# Substitutions in a minibinder against a CDI immunity protein

A surface crowded with aspartate and glutamate is awkward to bind. Its carboxylates are well solvated, and a partner that covers them must make up for the displaced water while also fitting any nonpolar groups nearby. The site considered here, on the CDI immunity protein domain-containing protein from Paracoccus alcaliphilus, posed that problem for an 88-residue minibinder. Every structure and every verdict on binding below came from computation, with nothing measured by experiment.

Target sequence: MNHQRISLPDHLHPVETYFNWISSDDLLRALENFSSGRGFNIEDNTCSFPSDIAEDEGISEDTVDYIEFWSYSGNEEVRVGFDSFEDIIMQISHIEIEKTPENAKLIGDLVKKITSHLKRNA

Starting binder sequence: MEVVELFLRGEGIDLSEGELEYRRSEDNRSRYLFEHDDFEVRIRLDDDPRYNIVLAQIVVNSAEGLVRYFLPYDAGTGELLMAYVRRR

Predicted starting complex, target first:
Amino acid sequence: MNHQRISLPDHLHPVETYFNWISSDDLLRALENFSSGRGFNIEDNTCSFPSDIAEDEGISEDTVDYIEFWSYSGNEEVRVGFDSFEDIIMQISHIEIEKTPENAKLIGDLVKKITSHLKRNA
Amino acid sequence: MEVVELFLRGEGIDLSEGELEYRRSEDNRSRYLFEHDDFEVRIRLDDDPRYNIVLAQIVVNSAEGLVRYFLPYDAGTGELLMAYVRRR
Repeated sequence: MNHQRISLPDHLHPVETYFNWISSDDLLRALENFSSGRGFNIEDNTCSFPSDIAEDEGISEDTVDYIEFWSYSGNEEVRVGFDSFEDIIMQISHIEIEKTPENAKLIGDLVKKITSHLKRNA
Repeated sequence: MEVVELFLRGEGIDLSEGELEYRRSEDNRSRYLFEHDDFEVRIRLDDDPRYNIVLAQIVVNSAEGLVRYFLPYDAGTGELLMAYVRRR
């Protein structure tokens, strides 16, 4: 089901697909993982954080300054810088809070943790 | 893991020719390393019990470059559902 959370430029299509098609429950799980510096995969759509990418490729985490989204069914990938990822998360959180106001505090707290984590690695 | 080994054999990579080292396990994630003189293989298995699917991500690093595979397969039957490849 398309939850219509965000509209992004064409080159960010894997990111748009990821956030528009995951359920509200899975979005909370994704935000929780992001707040701990880990990606979250749902079916054939992936989001990988620097720690995931470093381990997967056998490189130093310090050399990874992006978050990677894959849409395997579309065979598309994109690397998103931390500032762009934060902007997207802020937009997603705003929309999700409007849809599920009972989760506003939880979402807000998770977004603060995500932002803090990304600043430490920037 | 048998699904990954069979797939890689079809790609010309025989993991039985050396030792597949288990690196670590988290609740739903397992990692393996295979080192050979000419290449390495890094395998990540993400297990999602809600869907009975394993998401296998494989990175092969050699002198020819890095190749990544994504192989979702049925955890119960071992049926490979899709196979995606990316060369960098």

Trial 1. The starting binder received two loop substitutions, M to I at position 82 and Y to N at position 84. M82 had no lasting contact, while Y84 lay against target Y72 and hydrogen-bonded to its backbone. Against the starting design, predicted binding was stronger, and both substitutions were kept. I82 now packed against target Y72, and N84 only grazed target N75. Elsewhere, binder R44 gained a hydrogen bond to target S48, binder R23 paired with target E55, and binder R86 lost its salt bridge to target E77. The branched isoleucine may have suited the aromatic ring, but neither substitution could be credited alone.

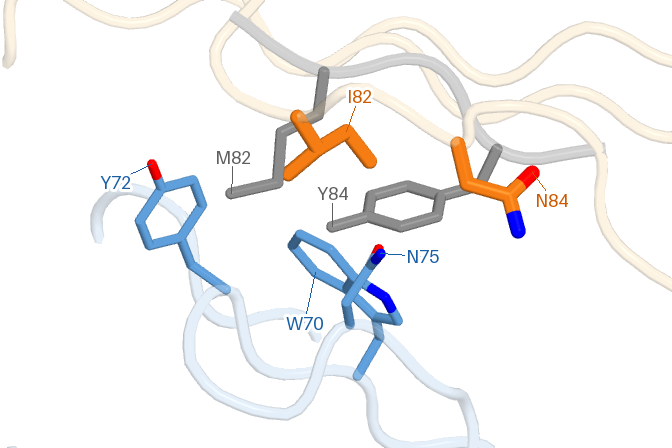
M to I at position 82 and Y to N at position 84, with the old binder overlaid on the new pose, old side chains gray, new ones orange, and target W70, Y72 and N75 blue. Dashes in these pictures mark polar contacts in a single prediction; the text goes by what most predictions agree on, which may be fewer bonds.

Trial 2. The substitution was R to H at position 44, in the binder's third strand. The arginine had hydrogen-bonded to target S48 and rested against target D56, forming a salt bridge with it. By the model's reckoning, the variant was a weaker binder than the best design so far. H44 still touched D56 and hydrogen-bonded to it, but the salt bridge and the bond to S48 were gone. Histidine, shorter and mostly neutral, probably lacked the reach and charge to serve both partners.

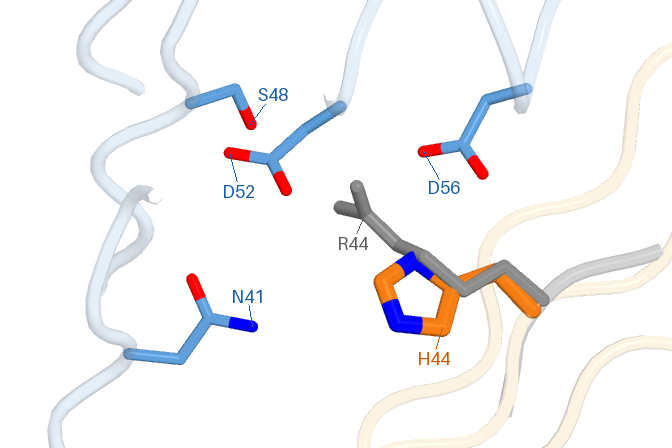
R to H at position 44, with target N41, S48, D52 and D56.

Trial 3. R to I at position 44 was combined with L to Q at position 55, in the fourth strand. R44 had engaged target S48 and D56, and L55 had leaned on target D44. With this pair included, the binder was predicted to underperform the best design so far by a wide margin. No reliable pose emerged, so new contacts could not be assigned. Removing a positive charge beside D56 was a plausible cause, though the glutamine may have contributed.

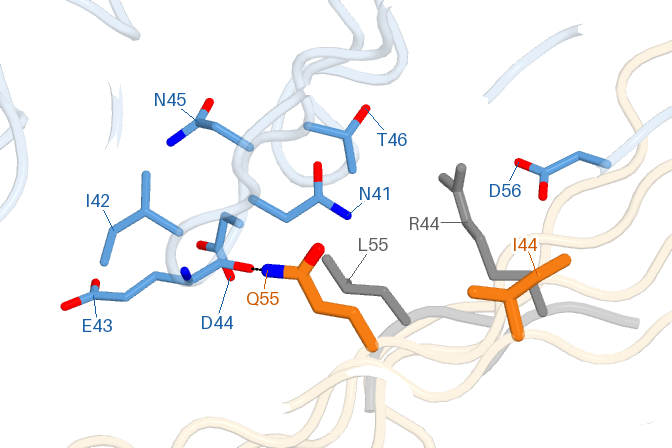
R to I at position 44 and L to Q at position 55, with target N41 through T46 and D56.

Trial 4. R to Y at position 44 was made alone, again replacing the partner of target S48 and D56. Given this substitution, the variant was expected to fall far short of the best design so far in binding the target. Its placement was too uncertain to interpret. Tyrosine is long and can donate a hydrogen bond, but like histidine and isoleucine it lacks arginine's dependable charge on a flexible chain, which this position seemed to need. R44 stayed.

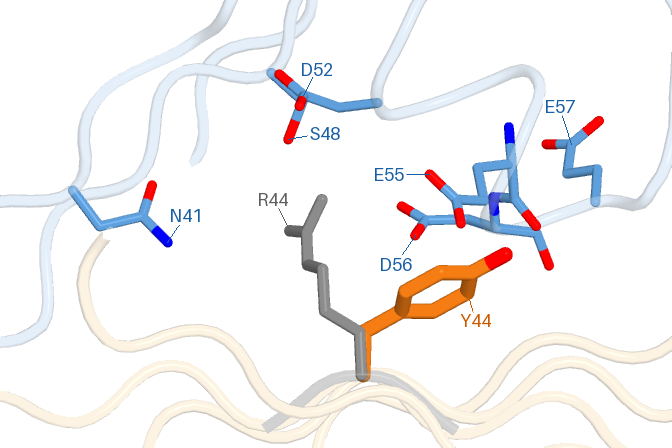
R to Y at position 44, with the variant overlaid on the earlier pose near target S48, D52, E55 and D56.

Trial 5. R to D at position 68 reversed a charge in the fifth strand. The arginine had formed a salt bridge with target E57 while sitting near the like charge of target R79. Compared with the best design so far, modelled binding was much weaker, and R68 was retained. The binder shifted on the target, with D68 against target W70. Binder R44 gained a salt bridge to target D52 but lost its bond to S48 and its packing on D56. An added carboxylate was probably repelled by this acidic region, outweighing any relief near R79.

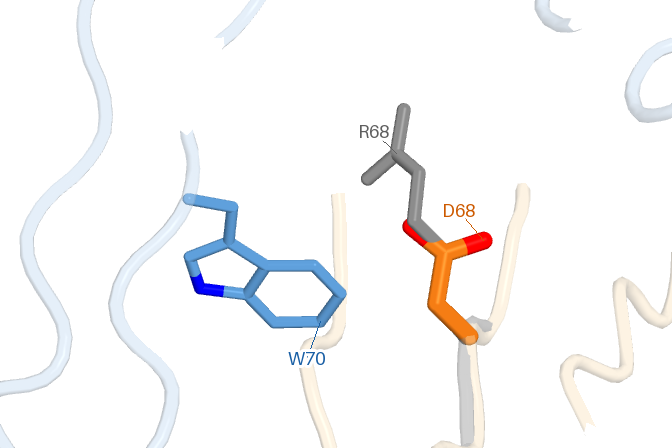
R to D at position 68 beside target W70, with the old binder overlaid on the new pose.

Trial 6. Q to I at position 57 replaced a fourth-strand residue that only brushed target D56. The model rated this variant a stronger binder than the best design so far, and I57 was carried forward. It made equally little contact with D56. Binder L55 gained packing on target T46 and binder R86 regained its salt bridge to target E77, while binder R44 lost its packing on D56 and binder R87 its bond to target N75. The contacts at position 57 did not explain the gain. Beta-branched residues favor strands, so isoleucine may have steadied the sheet.

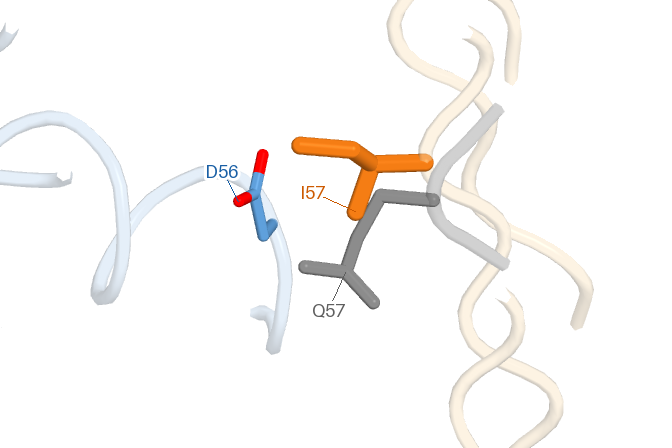
Q to I at position 57, with target D56.

Trial 7. N to Q at position 84 lengthened a loop side chain that by then had no consistent contact with the target. With glutamine included, the binder was predicted to track the best design so far closely, and N84 remained. Q84 just reached target N75, and the salt bridge from binder R86 to target E77 disappeared. Exchanging one amide for another at the fringe of the interface apparently mattered little.

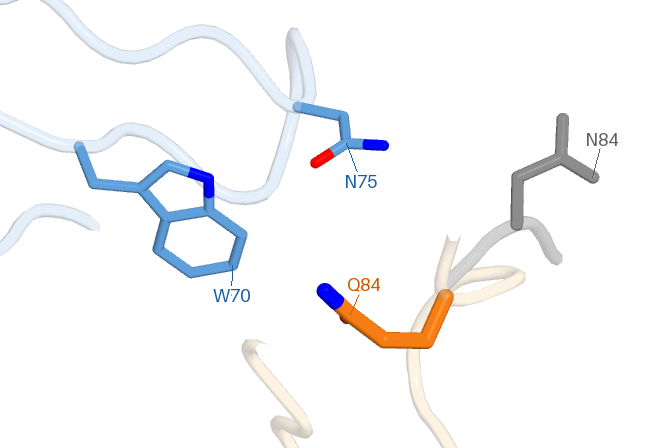
N to Q at position 84 near target W70 and N75, with the old binder overlaid on the new pose.

Trial 8. Two loop substitutions came together, Y to F at position 51 and R to I at position 86. Y51 had rested on target E43. R86 had packed against target W70 and E77, formed a salt bridge with E77 and hydrogen-bonded to the backbone of target N75. Given both substitutions, the variant was expected to roughly equal the best design so far in binding, and neither was adopted. F51 still touched E43, and I86 lay against target E76 and E77. The polar contacts of R86 seemed dispensable, although opposing effects could have cancelled.

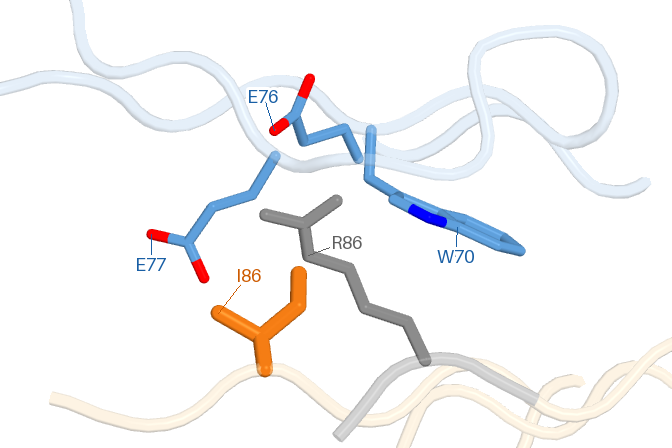
R to I at position 86 near target W70, E76 and E77, with the old binder overlaid on the new pose.

Trial 9. N to K at position 61 altered a fourth-strand residue that had no regular partner on the target. Relative to the best design so far, computed binding was stronger, and K61 was kept. The lysine hydrogen-bonded to the backbone of target E57. Binder R88 also gained a bond to target N75, while binder R86 lost its salt bridge to target E77. Lysine probably spanned a gap that asparagine could not, and its charge may have suited the acidic surroundings.

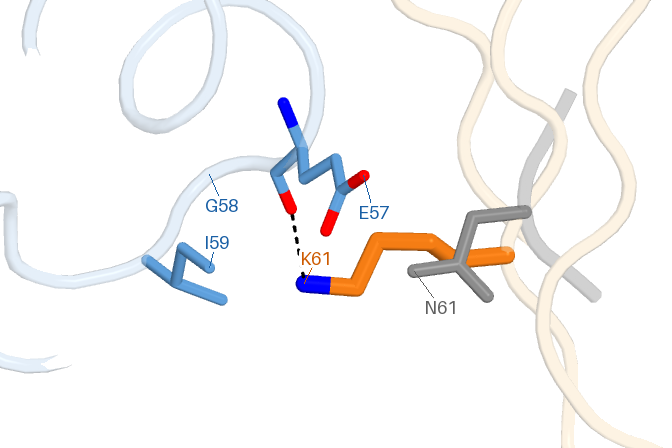
N to K at position 61, with target E57, G58 and I59.

Trial 10. F to Y at position 70 added a hydroxyl to a fifth-strand ring that lay against target W70. In the model's estimate, the variant bound more weakly than the best design so far, so F70 stayed. Y70 kept the W70 contact and hydrogen-bonded to target E68 and E77, but binder Y51 left target I42 and binder R88 lost its bond to target N75. The new hydrogen bonds may not have repaid the cost of stripping water from the hydroxyl and the carboxylates.

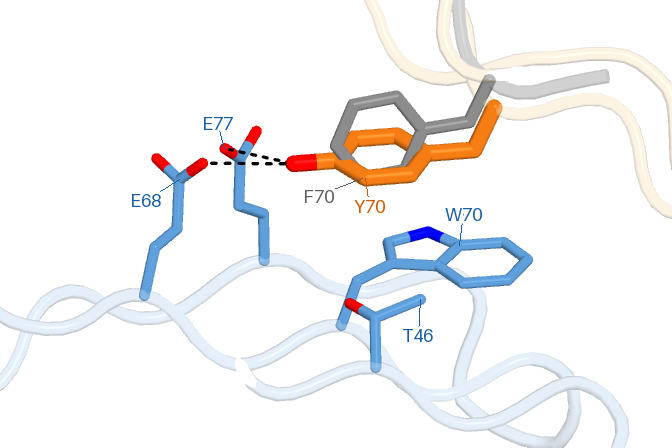
F to Y at position 70, with target T46, E68, W70 and E77.

Trial 11. L to H at position 55 put a polar ring in place of the fourth-strand leucine, which at this stage touched target N41. With histidine present, the binder was predicted to underperform the best design so far, and the substitution was dropped. H55 contacted target N41, I42 and E43 and hydrogen-bonded to the E43 backbone. Farther away, binder L81 lost contact with target Y72, and binder R88 its bond to target N75. Accommodating the ring may have disturbed the fit elsewhere.

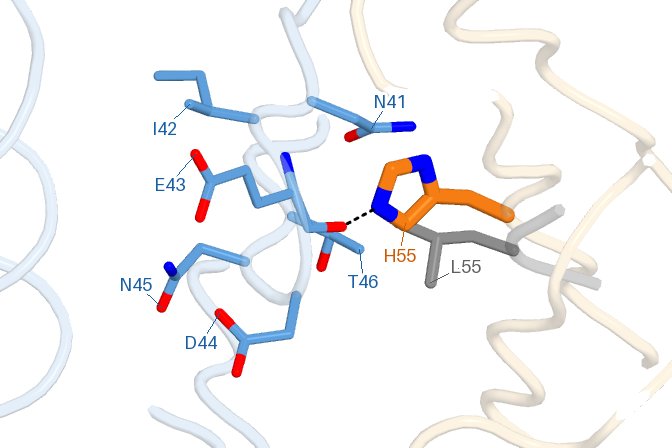
L to H at position 55, with target N41 through T46.

Trial 12. L to A at position 55 shortened the same side chain, the one against target N41, to a methyl group. Given alanine, the variant was expected to fall short of the best design so far in binding, and L55 was retained. A55 scarcely reached N41. Binder F70 gained contact with target T46, but binder Y51 and P72 parted from target I42 and W70, respectively. Taken with the histidine and glutamine variants, this suggested a preference for a medium-sized nonpolar side chain.

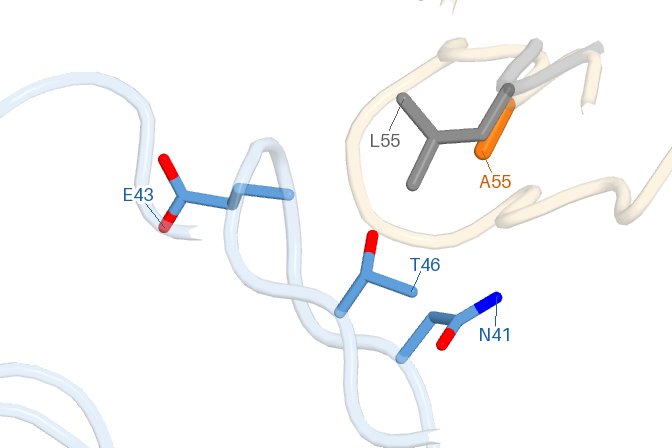
L to A at position 55, with target N41, E43 and T46.

Trial 13. R to K at position 50 exchanged one positive loop residue for another. The arginine had formed a salt bridge with target D26, close to target R29. Set against the best design so far, predicted binding was weaker, and R50 stayed. K50 kept the salt bridge and the same positive neighbor, so local contacts did not explain the result. Elsewhere, binder P72 came away from target W70 and binder R88 lost its bond to target N75.

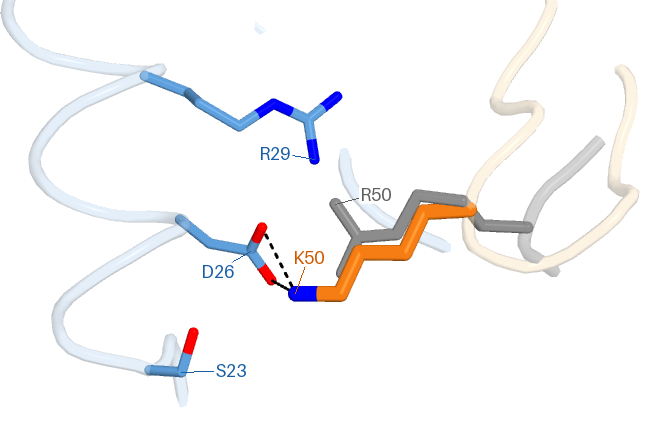
R to K at position 50, with target S23, D26 and R29.

Trial 14. V to R at position 85 placed a positive charge at a loop position with no persistent target contact. The model judged the variant a weaker binder than the best design so far, and it was set aside. R85 packed against target D44 and Y72, but binder L81 lost Y72, and binder R88 lost its links to target N75 and E77. The long side chain may have rearranged the loop at the expense of existing contacts.

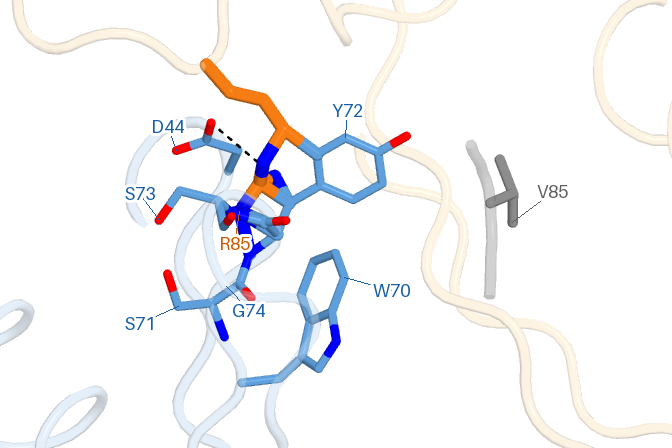
V to R at position 85 near target D44, W70 and Y72, with the old binder overlaid on the new pose.

Trial 15. I to V at position 58 removed one carbon from a fourth-strand residue that made no sustained contact with the target. With valine in place, the binder was predicted to bind less well than the best design so far, so I58 remained. V58 also stayed out of the interface. Binder R88 lost its links to target N75 and E77, although new packing appeared, including binder I53 on target D44. No direct contact explained the outcome, but the smaller residue may have loosened the binder's own core.

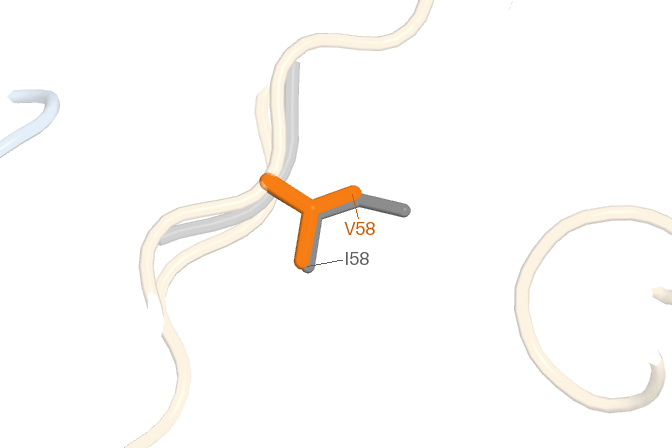
I to V at position 58, with no target residue near enough to be drawn.

Trial 16. Y to F at position 51 was paired with F to Y at position 70. Y51 had touched target I42 and E43, and F70 had touched target W70. Given this pair, the variant was expected to trail the best design so far in binding, and neither substitution was kept. F51 held only E43, Y70 stayed on W70 and again hydrogen-bonded to target E68 and E77, and binder R88 lost its bond to target N75. Since Y70 had been unfavorable alone, it was the likelier cause, though F51 may have shared in the loss.

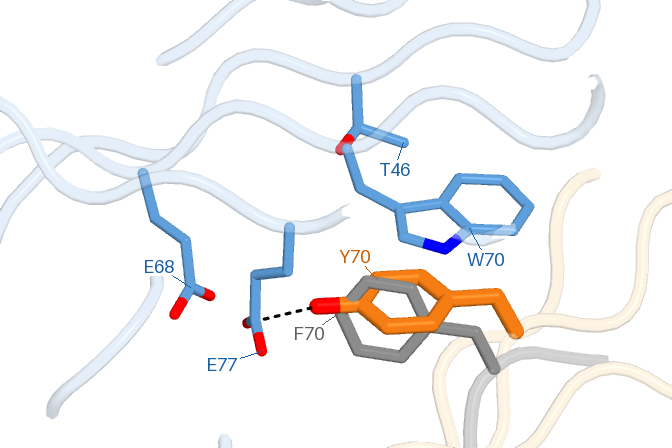
F to Y at position 70, with target T46, E68, W70 and E77.

The best design overall came from trial 9. It carried Q to I at position 57, N to K at position 61, M to I at position 82 and Y to N at position 84. Its predicted binding was far stronger than that of the starting design, and its interface was modelled with confidence.

Final binder sequence: MEVVELFLRGEGIDLSEGELEYRRSEDNRSRYLFEHDDFEVRIRLDDDPRYNIVLAIIVVKSAEGLVRYFLPYDAGTGELLIANVRRR

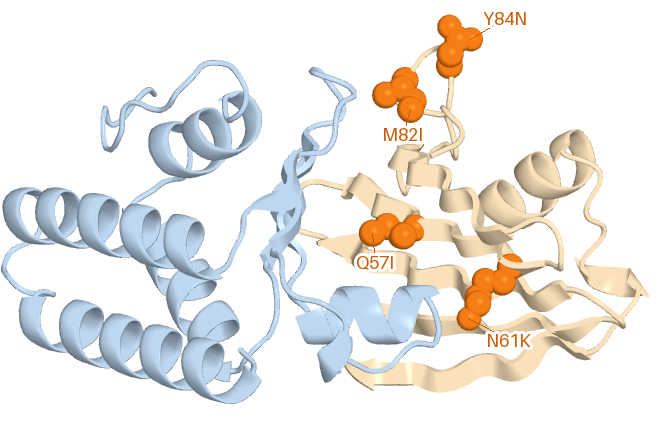
The whole final complex, with the target pale blue, the binder pale orange and the side chains that differ from the start as orange spheres.

The predictions favored a binder that met the target's acidic stretch from D52 to E57 with long, positive side chains. Binder R44 and R68 were the most sensitive of those tested, with R44 engaging target S48 and D56, and R68 pairing with target E57, E68 and E77. Binder R29, R31 and R42 also lined that stretch but were never varied. Lysine was favored at position 61, where it reached the target backbone, and arginine at position 50, opposite target D26.

Around these charges, the predictions favored nonpolar side chains of suitable size: binder F70 on target W70, binder L55 on target N41, and binder L81 and I82 on target Y72, with I82 introduced only alongside N84. Isoleucine was preferred at binder positions 57 and 58, perhaps to support the fold, while positions 84 and 86 appeared more tolerant. The predictions argued against removing the charge at 44 or reversing it at 68, adding a hydroxyl at 70, putting a small or polar residue at 55, and introducing arginine at 85. Even on this acidic surface, an extra positive charge or hydrogen bond was no guarantee of stronger predicted binding.